Target, a clathrin/coatomer adaptor adaptin-like N-terminal domain-containing protein from Streblomastix strix (possibly a single domain of it): MSTYGGIEKLYSLFKRTDINKEIKDRAAICIGRLFRAKELPHSMRTEIISYLKTLINDSENFIKTNSRIILRNLAQNSVNKTDIEKGGFKIPQ

Starting binder, an 86-residue minibinder: DSEEPPPEAAREELVEFARDIKKLIEEIEKEYGDKLSDETKKLIASFKEYVEDLEKNKDSLTKRSIINFLDFVIQIFDILIDEIDD

Backbone model:
């Protein structure tokens, strides 16, 4: 329960228009790590997944590697997987 | 680049997130402590101290401070997931 409250605040941070890319990337990654293979809440699922997809070829190795691992873990859940695989998307190795 | 202070609302959201993550990690440590290595337990203790310092120094936070904290959270959960999934 307390974790869910923190996730909403982390999502609020992610959504801000006055933070830089480094913070936004890491907020999305934190959300992904906290859910692991669990279904992302409907309110954020498509947005977080879409954003993580933009990070899979990031020039920063830390961002690239984490976003790929997170998407693989999220894809273990069928609801998340459906969202991830829209348009034939495949997670790079 | 990161010396520019973040908005006050962003600092508040980070501190509240940090409190909630500290509590979650304490619950994980209580439930799964037998699976956690001594090195991981030391890292958790360092994380808890980091959160306390972050709360005390909220007005001094920079964008770099927020980035460093979020990196620490990512590291901790990567390690916890690996050890608990065994």
């Amino acid at each position: 329960m307390s974790t869910y409250g923190g996730i909403e605040k982390l999502y609020s941070l992610f959504k801000r228009t006055d933070i830089n890319k480094e913070i936004k990337d890491r907020a999305a990654i934190c959300i992904g790590r906290l859910f692991r293979a669990k279904e992302l809440p409907h309110s954020m699922r498509t947005e977080i997944i879409s954003y993580l997809k933009t990070l899979i070829n990031d020039s920063e190795n830390f961002i690239k590697t984490n976003s790929r691992i997170i998407l693989r873990n999220l894809a273990q859940n069928s609801v998340n997987k459906t969202d991830i695989e829209k348009g034939g998307f495949k997670i790079p190795q | 680049d990161s010396e520019e202070p973040p908005p006050e609302a962003a600092r508040e959201e980070l501190v509240e997130f940090a409190r909630d993550i500290k509590k979650l990690i304490e619950e994980i440590e209580k439930e799964y402590g037998d699976k956690l290595s001594d090195e991981t337990k030391k890292l958790i203790a360092s994380f808890k101290e980091y959160v306390e310092d972050l709360e005390k120094n909220k007005d001094s936070l920079t964008k770099r401070s927020i980035i460093n904290f979020l990196d620490f959270v990512i590291q901790i959960f990567d390690i916890l997931i690996d050890e608990i999934d065994d």

The site on the target was mostly helical. It combined nonpolar side chains (L10, L13, I23, I29, C30, L34 and F62) and a glycine pair (G5 and G6) with the basic residues K9, R16, R26, R33 and R36 and the acidic D18 and E22. All structures and effects described here were computational predictions, and none was confirmed by experiment. Each design was made from, and compared with, the best sequence up to that point, termed the template.

Design 1 introduced A9Y, I21L and L24M into binder helix 1. The starting binder could not be placed reliably on the target, so the original residues had no assignable contacts. Predicted binding was essentially unchanged, and the mutations were dropped. Y9 lay against target R16 and D18 and hydrogen-bonded to the latter, M24 met target T3, and L21 found no consistent partner.

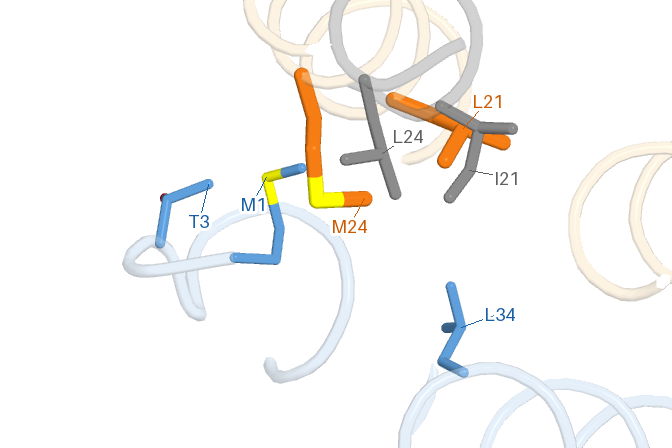
L24M and I21L are shown with target M1, T3 and L34, with old side chains in gray, new ones in orange and target residues in blue. The close-ups each come from a single predicted structure, whose polar contacts are dashed; only those that persist from model to model count as bonds in the text.

Design 2 carried F77S in helix 3, where the contacts of the original residue were likewise undefined. The mutation was predicted to boost binding greatly, and this design became the template. S77 only grazed target R33, so the benefit probably came from removing the phenylalanine, whose bulky ring may have kept the helix from settling against the target.

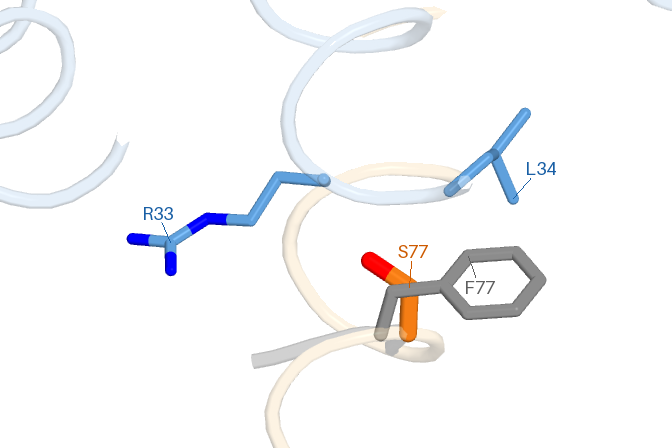
F77S is shown with target R33 and L34.

In design 3, I67L altered a helix 3 residue that rested on target E22, I23 and R26. The result was a predicted loss. Leucine reached the same three residues, but binder K63 lost its contact with target I23. Moving the side-chain branch point may have disturbed the local fit, even with size and hydrophobicity preserved.

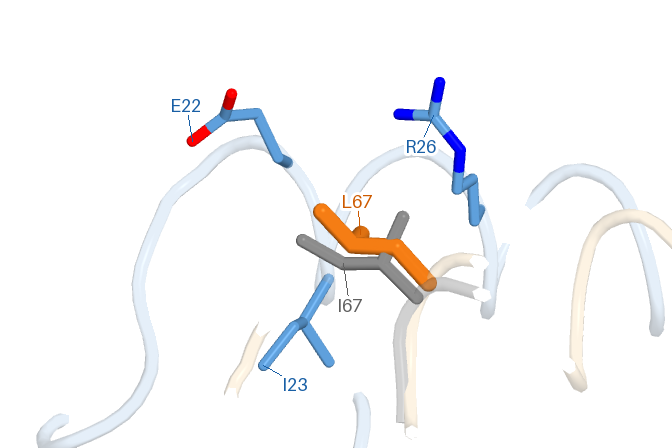
I67L is shown with target E22, I23 and R26.

Design 4 applied F17W to helix 1, where the phenylalanine sat against target G6, L10 and L34. A large predicted loss followed, and the binder no longer had a dependable placement. No new contacts could be assigned, although the larger indole plausibly overfilled the space available to the phenyl ring.

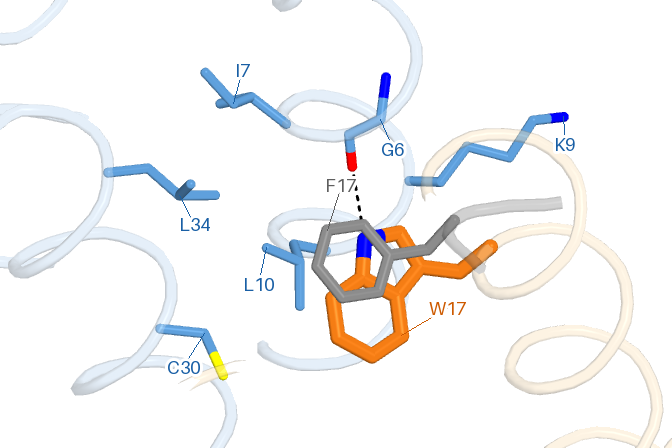
F17W is shown with target G6, I7, K9, L10, C30 and L34.

Design 5 tested I81D in helix 3, replacing an isoleucine that leaned on target R36. It was predicted to boost binding, and I81D joined F77S in the template. D81 kept that contact and formed salt bridges with target R33 and R36, while binder E13 gained a hydrogen bond to the backbone of target L13. A carboxylate probably suited the two arginines better than a hydrocarbon did.

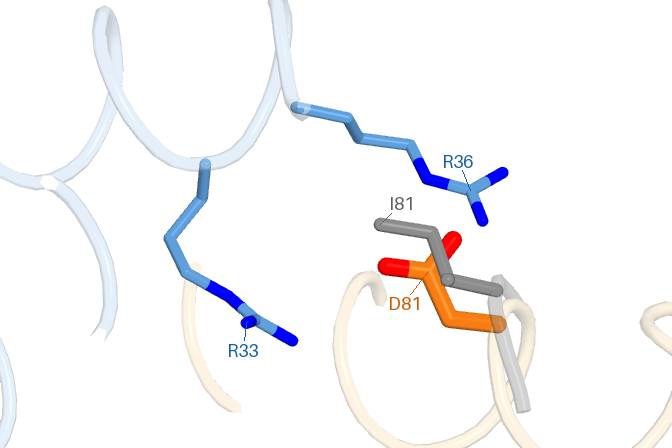
I81D is shown with target R33 and R36.

The mutation in design 6, D78N, changed a helix 3 aspartate that lay against target R33 and formed a salt bridge with it. Predicted binding held level, and the template was retained. N78 stayed against R33 through a hydrogen bond, although binder D81 lost its packing against target R36. A neutral polar contact apparently could stand in for this ion pair.

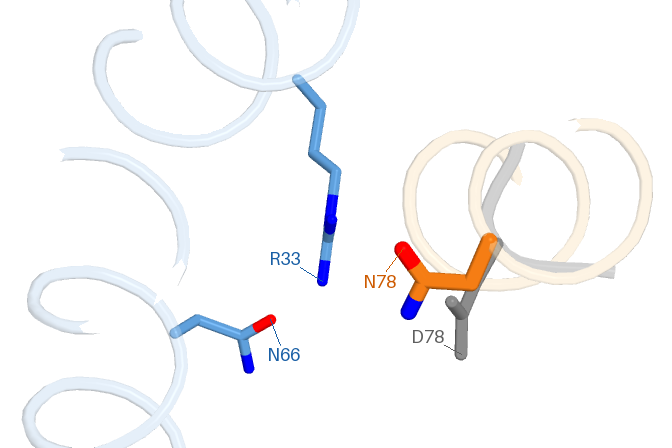
D78N is shown with target R33 and N66.

Design 7 combined L24E, I67K and I74V. In the template, L24 brushed target S2, I67 contacted target E22, I23 and R26, and I74 covered target I29, C30 and F62. There was no appreciable predicted change, and none of the three was kept. E24 lay along target M1, S2 and T3, K67 retained only the like-charged R26, and V74 retained only F62. Binder E13 gained a hydrogen bond to target S12, and the salt bridge to target K9 passed from binder E16 to D20. Favorable and unfavorable effects may have cancelled.

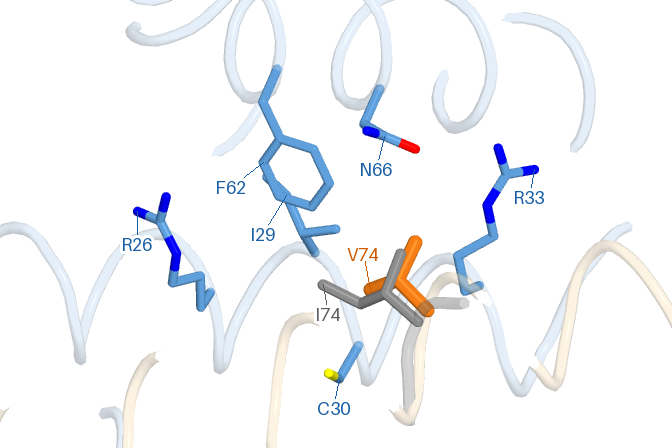
I74V is shown with target R26, I29, C30, R33, F62 and N66.

Design 8 placed F17W in the template that now included I81D, where F17 still contacted target G6, L10 and L34. It was predicted to diminish binding sharply. W17 touched target G6, K9, L10 and L13 but not L34, and binder E13 lost both its contact with target S12 and its hydrogen bond to the backbone of target L13. The indole seemed unable to take the phenyl ring's place without unsettling the neighboring turn of helix 1.

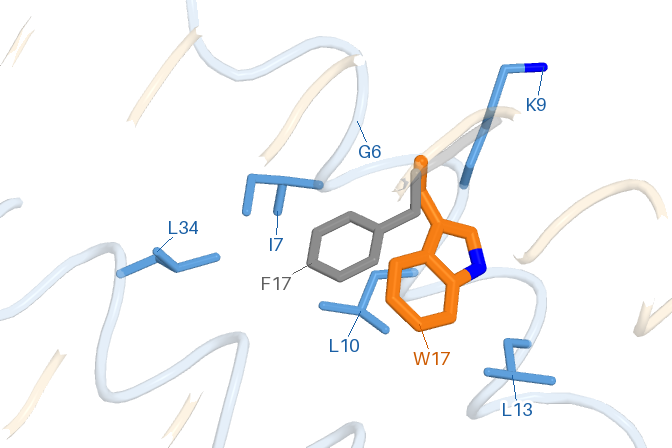
F17W is shown with target G6, I7, K9, L10, L13 and L34.

In design 9, L70M replaced a helix 3 leucine seated on target R26 and C30. This brought a predicted loss. Methionine kept both partners and added target A27, and binder E13 gained a hydrogen bond to target S12, so the contacts did not explain the result.

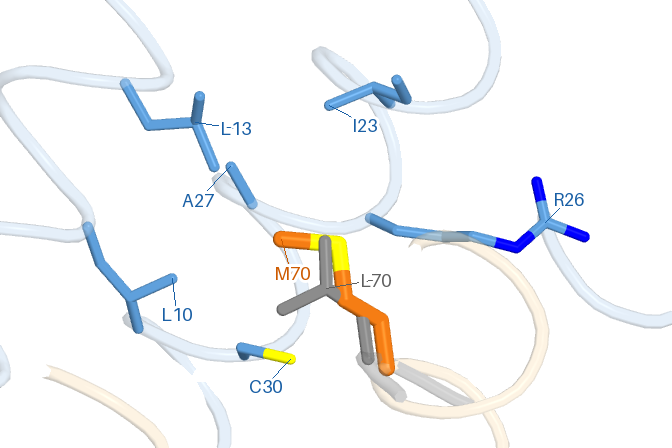
L70M is shown with target L10, L13, I23, R26, A27 and C30.

Design 10 carried E16A, at a helix 1 glutamate that ran alongside target K9 and paired with its charge. The mutation was predicted to leave binding about the same and was not adopted. Alanine still touched K9 without a salt bridge, suggesting that this ion pair contributed little, as is common for solvent-exposed ones.

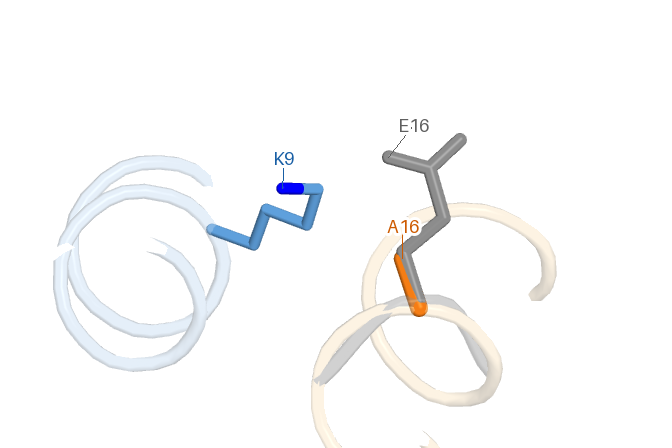
E16A is shown with target K9.

Design 11 introduced D20L one turn further along, where the aspartate contacted target G6 and hydrogen-bonded to its backbone. Binding was predicted to diminish. L20 lay over target G5 and G6 without the hydrogen bond, and binder E16 lost its salt bridge to target K9. Because glycine leaves the backbone accessible, this spot probably favored a polar partner.

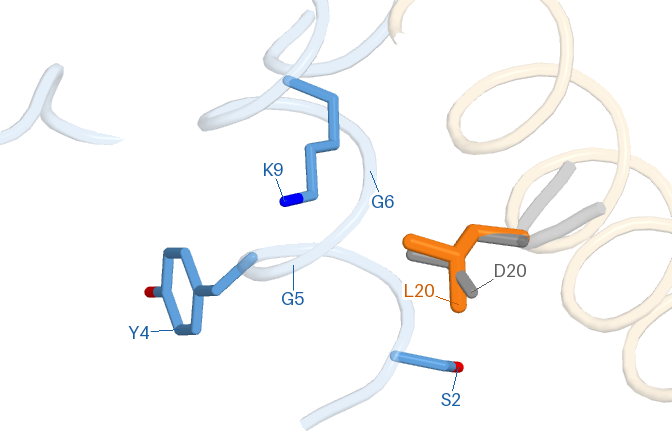
D20L is shown with target S2, Y4, G5, G6 and K9.

In design 12, E13L replaced a helix 1 glutamate that touched target S12 and L13 and hydrogen-bonded to the backbone of the latter. The outcome was a predicted gain, and the mutation entered the template. The new leucine packed against target K9, S12 and L13. Binder D20 gained a salt bridge to target K9, and binder K63 gained one to target E22 along with a contact to N20, while binder I67 lost target I23. Nonpolar packing probably outweighed the lost hydrogen bond, though the changes elsewhere may also have helped.

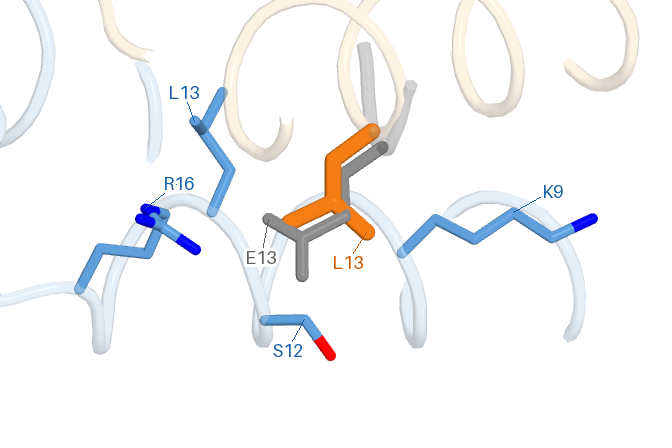
E13L is shown with target K9, S12, L13 and R16.

Design 13 applied L13S to that binder leucine, which spanned target K9, S12 and L13. It was predicted to diminish binding. Serine reached only K9, and the contacts just acquired by binder D20 and K63 disappeared, although binder P7 met target R16 and binder I67 regained target I23. This supported the inference that the position needed a sizeable nonpolar side chain, beyond mere removal of the negative charge.

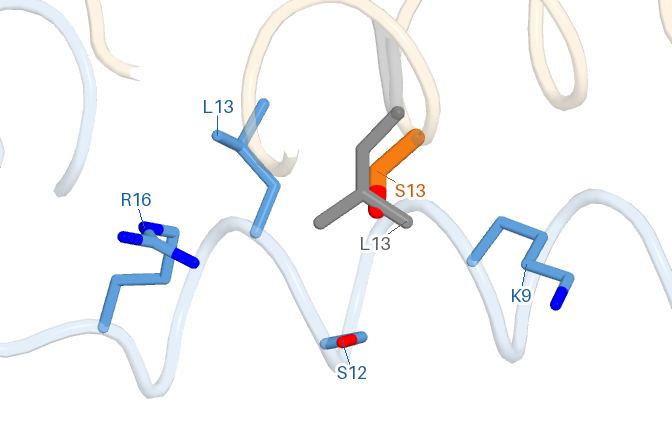
Binder L13S is shown with target K9, S12, L13 and R16.

Design 14 tested F17K, exchanging the ring that rested on target G6, L10 and L34. The predicted loss was large. K17 contacted only target K9. Binder I21 picked up target L10, but binder K63 and D71 lost target N20 and F62, respectively. A charged, flexible chain was presumably a poor match for the leucine-lined patch.

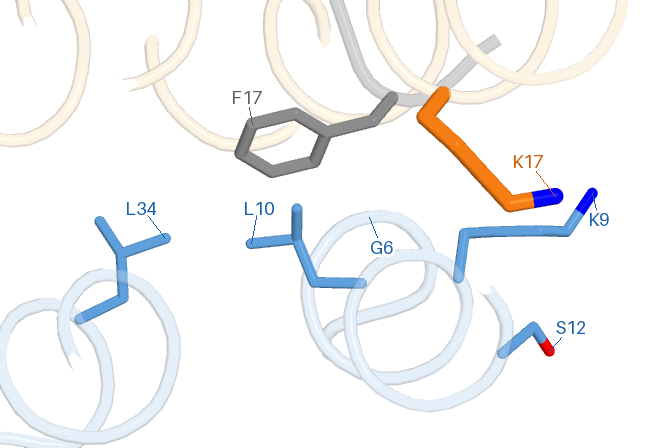
F17K is shown with target G6, K9, L10, S12 and L34.

Design 15 combined A9L, A10G and D81E. Binder A9 had grazed target R16, A10 had grazed target L13, R16 and I19, and D81 had lain against target R36 in a salt bridge. Together the mutations were predicted to diminish binding greatly. L9 packed against R16, G10 remained in faint contact with target L13 and R16, and E81 touched R36 but paired with target R33. Binder K63 lost target N20 and E22. Glycine may have destabilized helix 1, or the longer acid may have fitted less well, but neither effect was isolated.

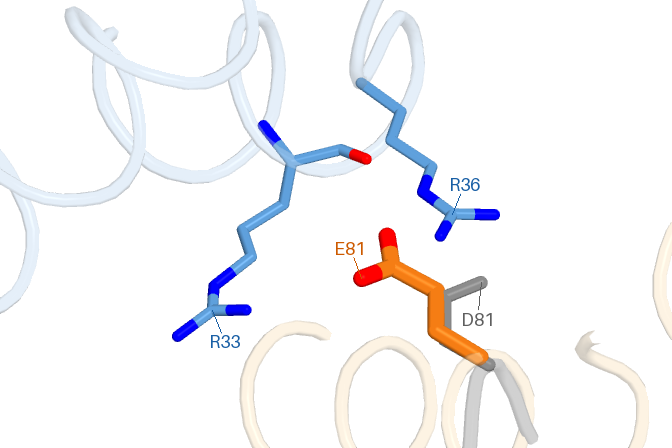
D81E is shown with target R33 and R36.

Design 16 comprised P6Q, L14I and L24F. Binder P6, in the N-terminal loop, had no persistent contact, L14 skimmed target L13, and L24 rested on target T3. The set gave a predicted gain and was carried into the template. Q6 hydrogen-bonded to target N20 and touched I23, I14 sat more firmly on target L13, and F24 covered target M1 and T3. Each added some contact, so any of them could have contributed.

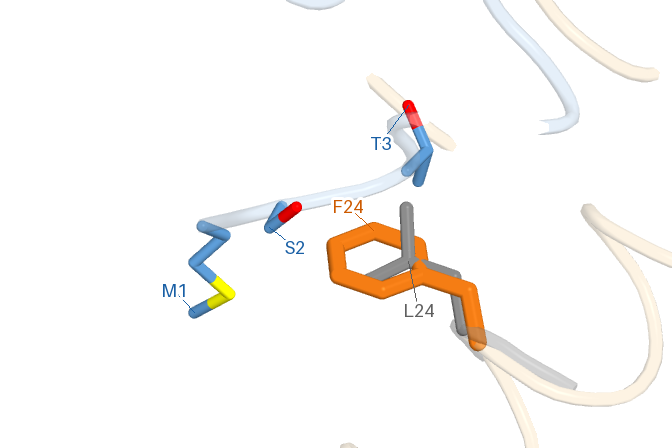
L24F is shown with target M1, S2 and T3.

In design 17, F17H substituted an imidazole for the phenyl ring on target G6, L10 and L34. Binding was predicted to diminish steeply. H17 hydrogen-bonded to the G6 backbone and contacted target G6, K9 and L10, but not L34, while binder F24 exchanged target T3 for Y4. The added hydrogen bond apparently could not compensate for a smaller, more polar ring.

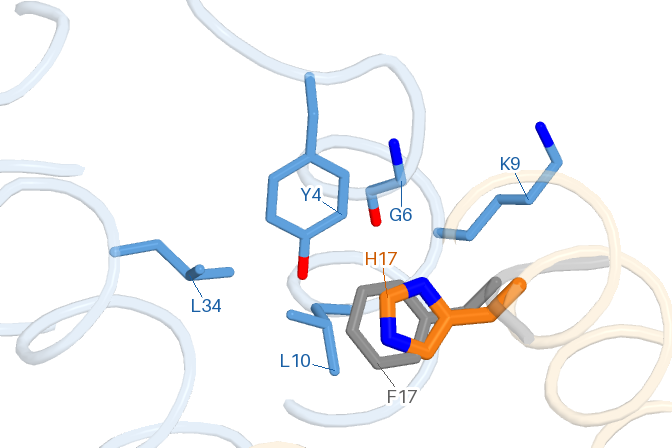
F17H is shown with target Y4, G6, K9, L10 and L34.

Design 18 introduced I66L, I67D and V73W into helix 3, where I66 had contacted target I23, I67 target E22 and R26, and V73 target C30. A large predicted loss resulted, and the binder shifted on the target. L66 touched I23 and R26, D67 formed a salt bridge with R26 and reached target F62, and W73 lay on target G6. Binder Q6, P7 and L13 lost target I23, D18 and K9, respectively, while binder Q6, L13 and F17 gained target E22, I19 and K9. The bulky tryptophan may have forced the shift, although its effect was not separated from the others.

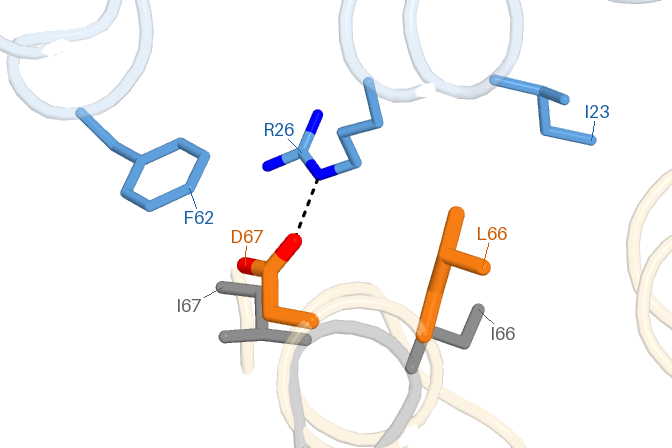
I67D and I66L are shown with target I23, R26 and F62, with the old binder superposed on the new pose.

The best sequence overall was design 16, which carried P6Q, E13L, L14I, L24F, F77S and I81D. Its interface was modelled with confidence, and it represented a large predicted gain over the starting binder.

Final binder: DSEEPQPEAARELIVEFARDIKKFIEEIEKEYGDKLSDETKKLIASFKEYVEDLEKNKDSLTKRSIINFLDFVIQISDILDDEIDD

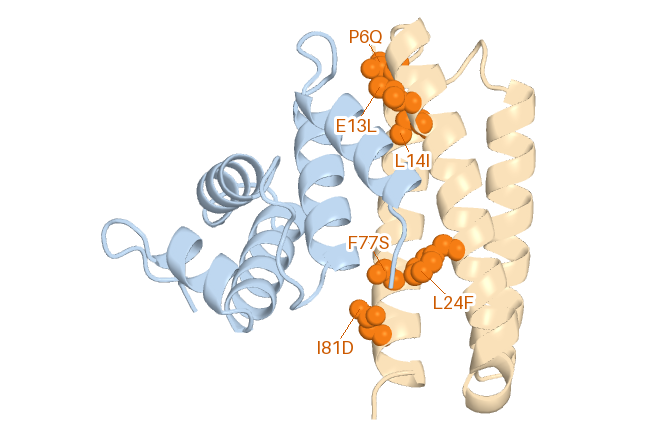
The whole final complex is shown with the target in pale blue, the binder in pale orange and side chains that differ from the start as orange spheres.

Taken together, the predictions favored a binder that laid nonpolar side chains from helices 1 and 3 on the target and met its basic residues with acids. On helix 1, they favored phenylalanine at position 17, the only residue tried there that was seen to reach target L34, and leucine at position 13 against target K9, S12 and L13. Aspartate at position 20 supplied a polar partner for the target G6 backbone and for K9. Binder Q6, I14 and F24 were favored as a group.

On helix 3, binder I66, I67, L70, V73 and I74 formed the modelled nonpolar face over target I23, R26, I29, C30 and F62. The predictions preferred a small serine to phenylalanine at position 77, and aspartate to isoleucine at position 81, which joined binder D78 and D85 opposite target R33 and R36. The charges at binder positions 16 and 78 each appeared dispensable. The predictions argued against tryptophan, histidine or lysine at 17, serine or glutamate at 13, leucine at 20, and even the conservative I67L and L70M. They also disfavored A9L with A10G and D81E, and I66L with I67D and V73W, although these mutations were assessed only in combination.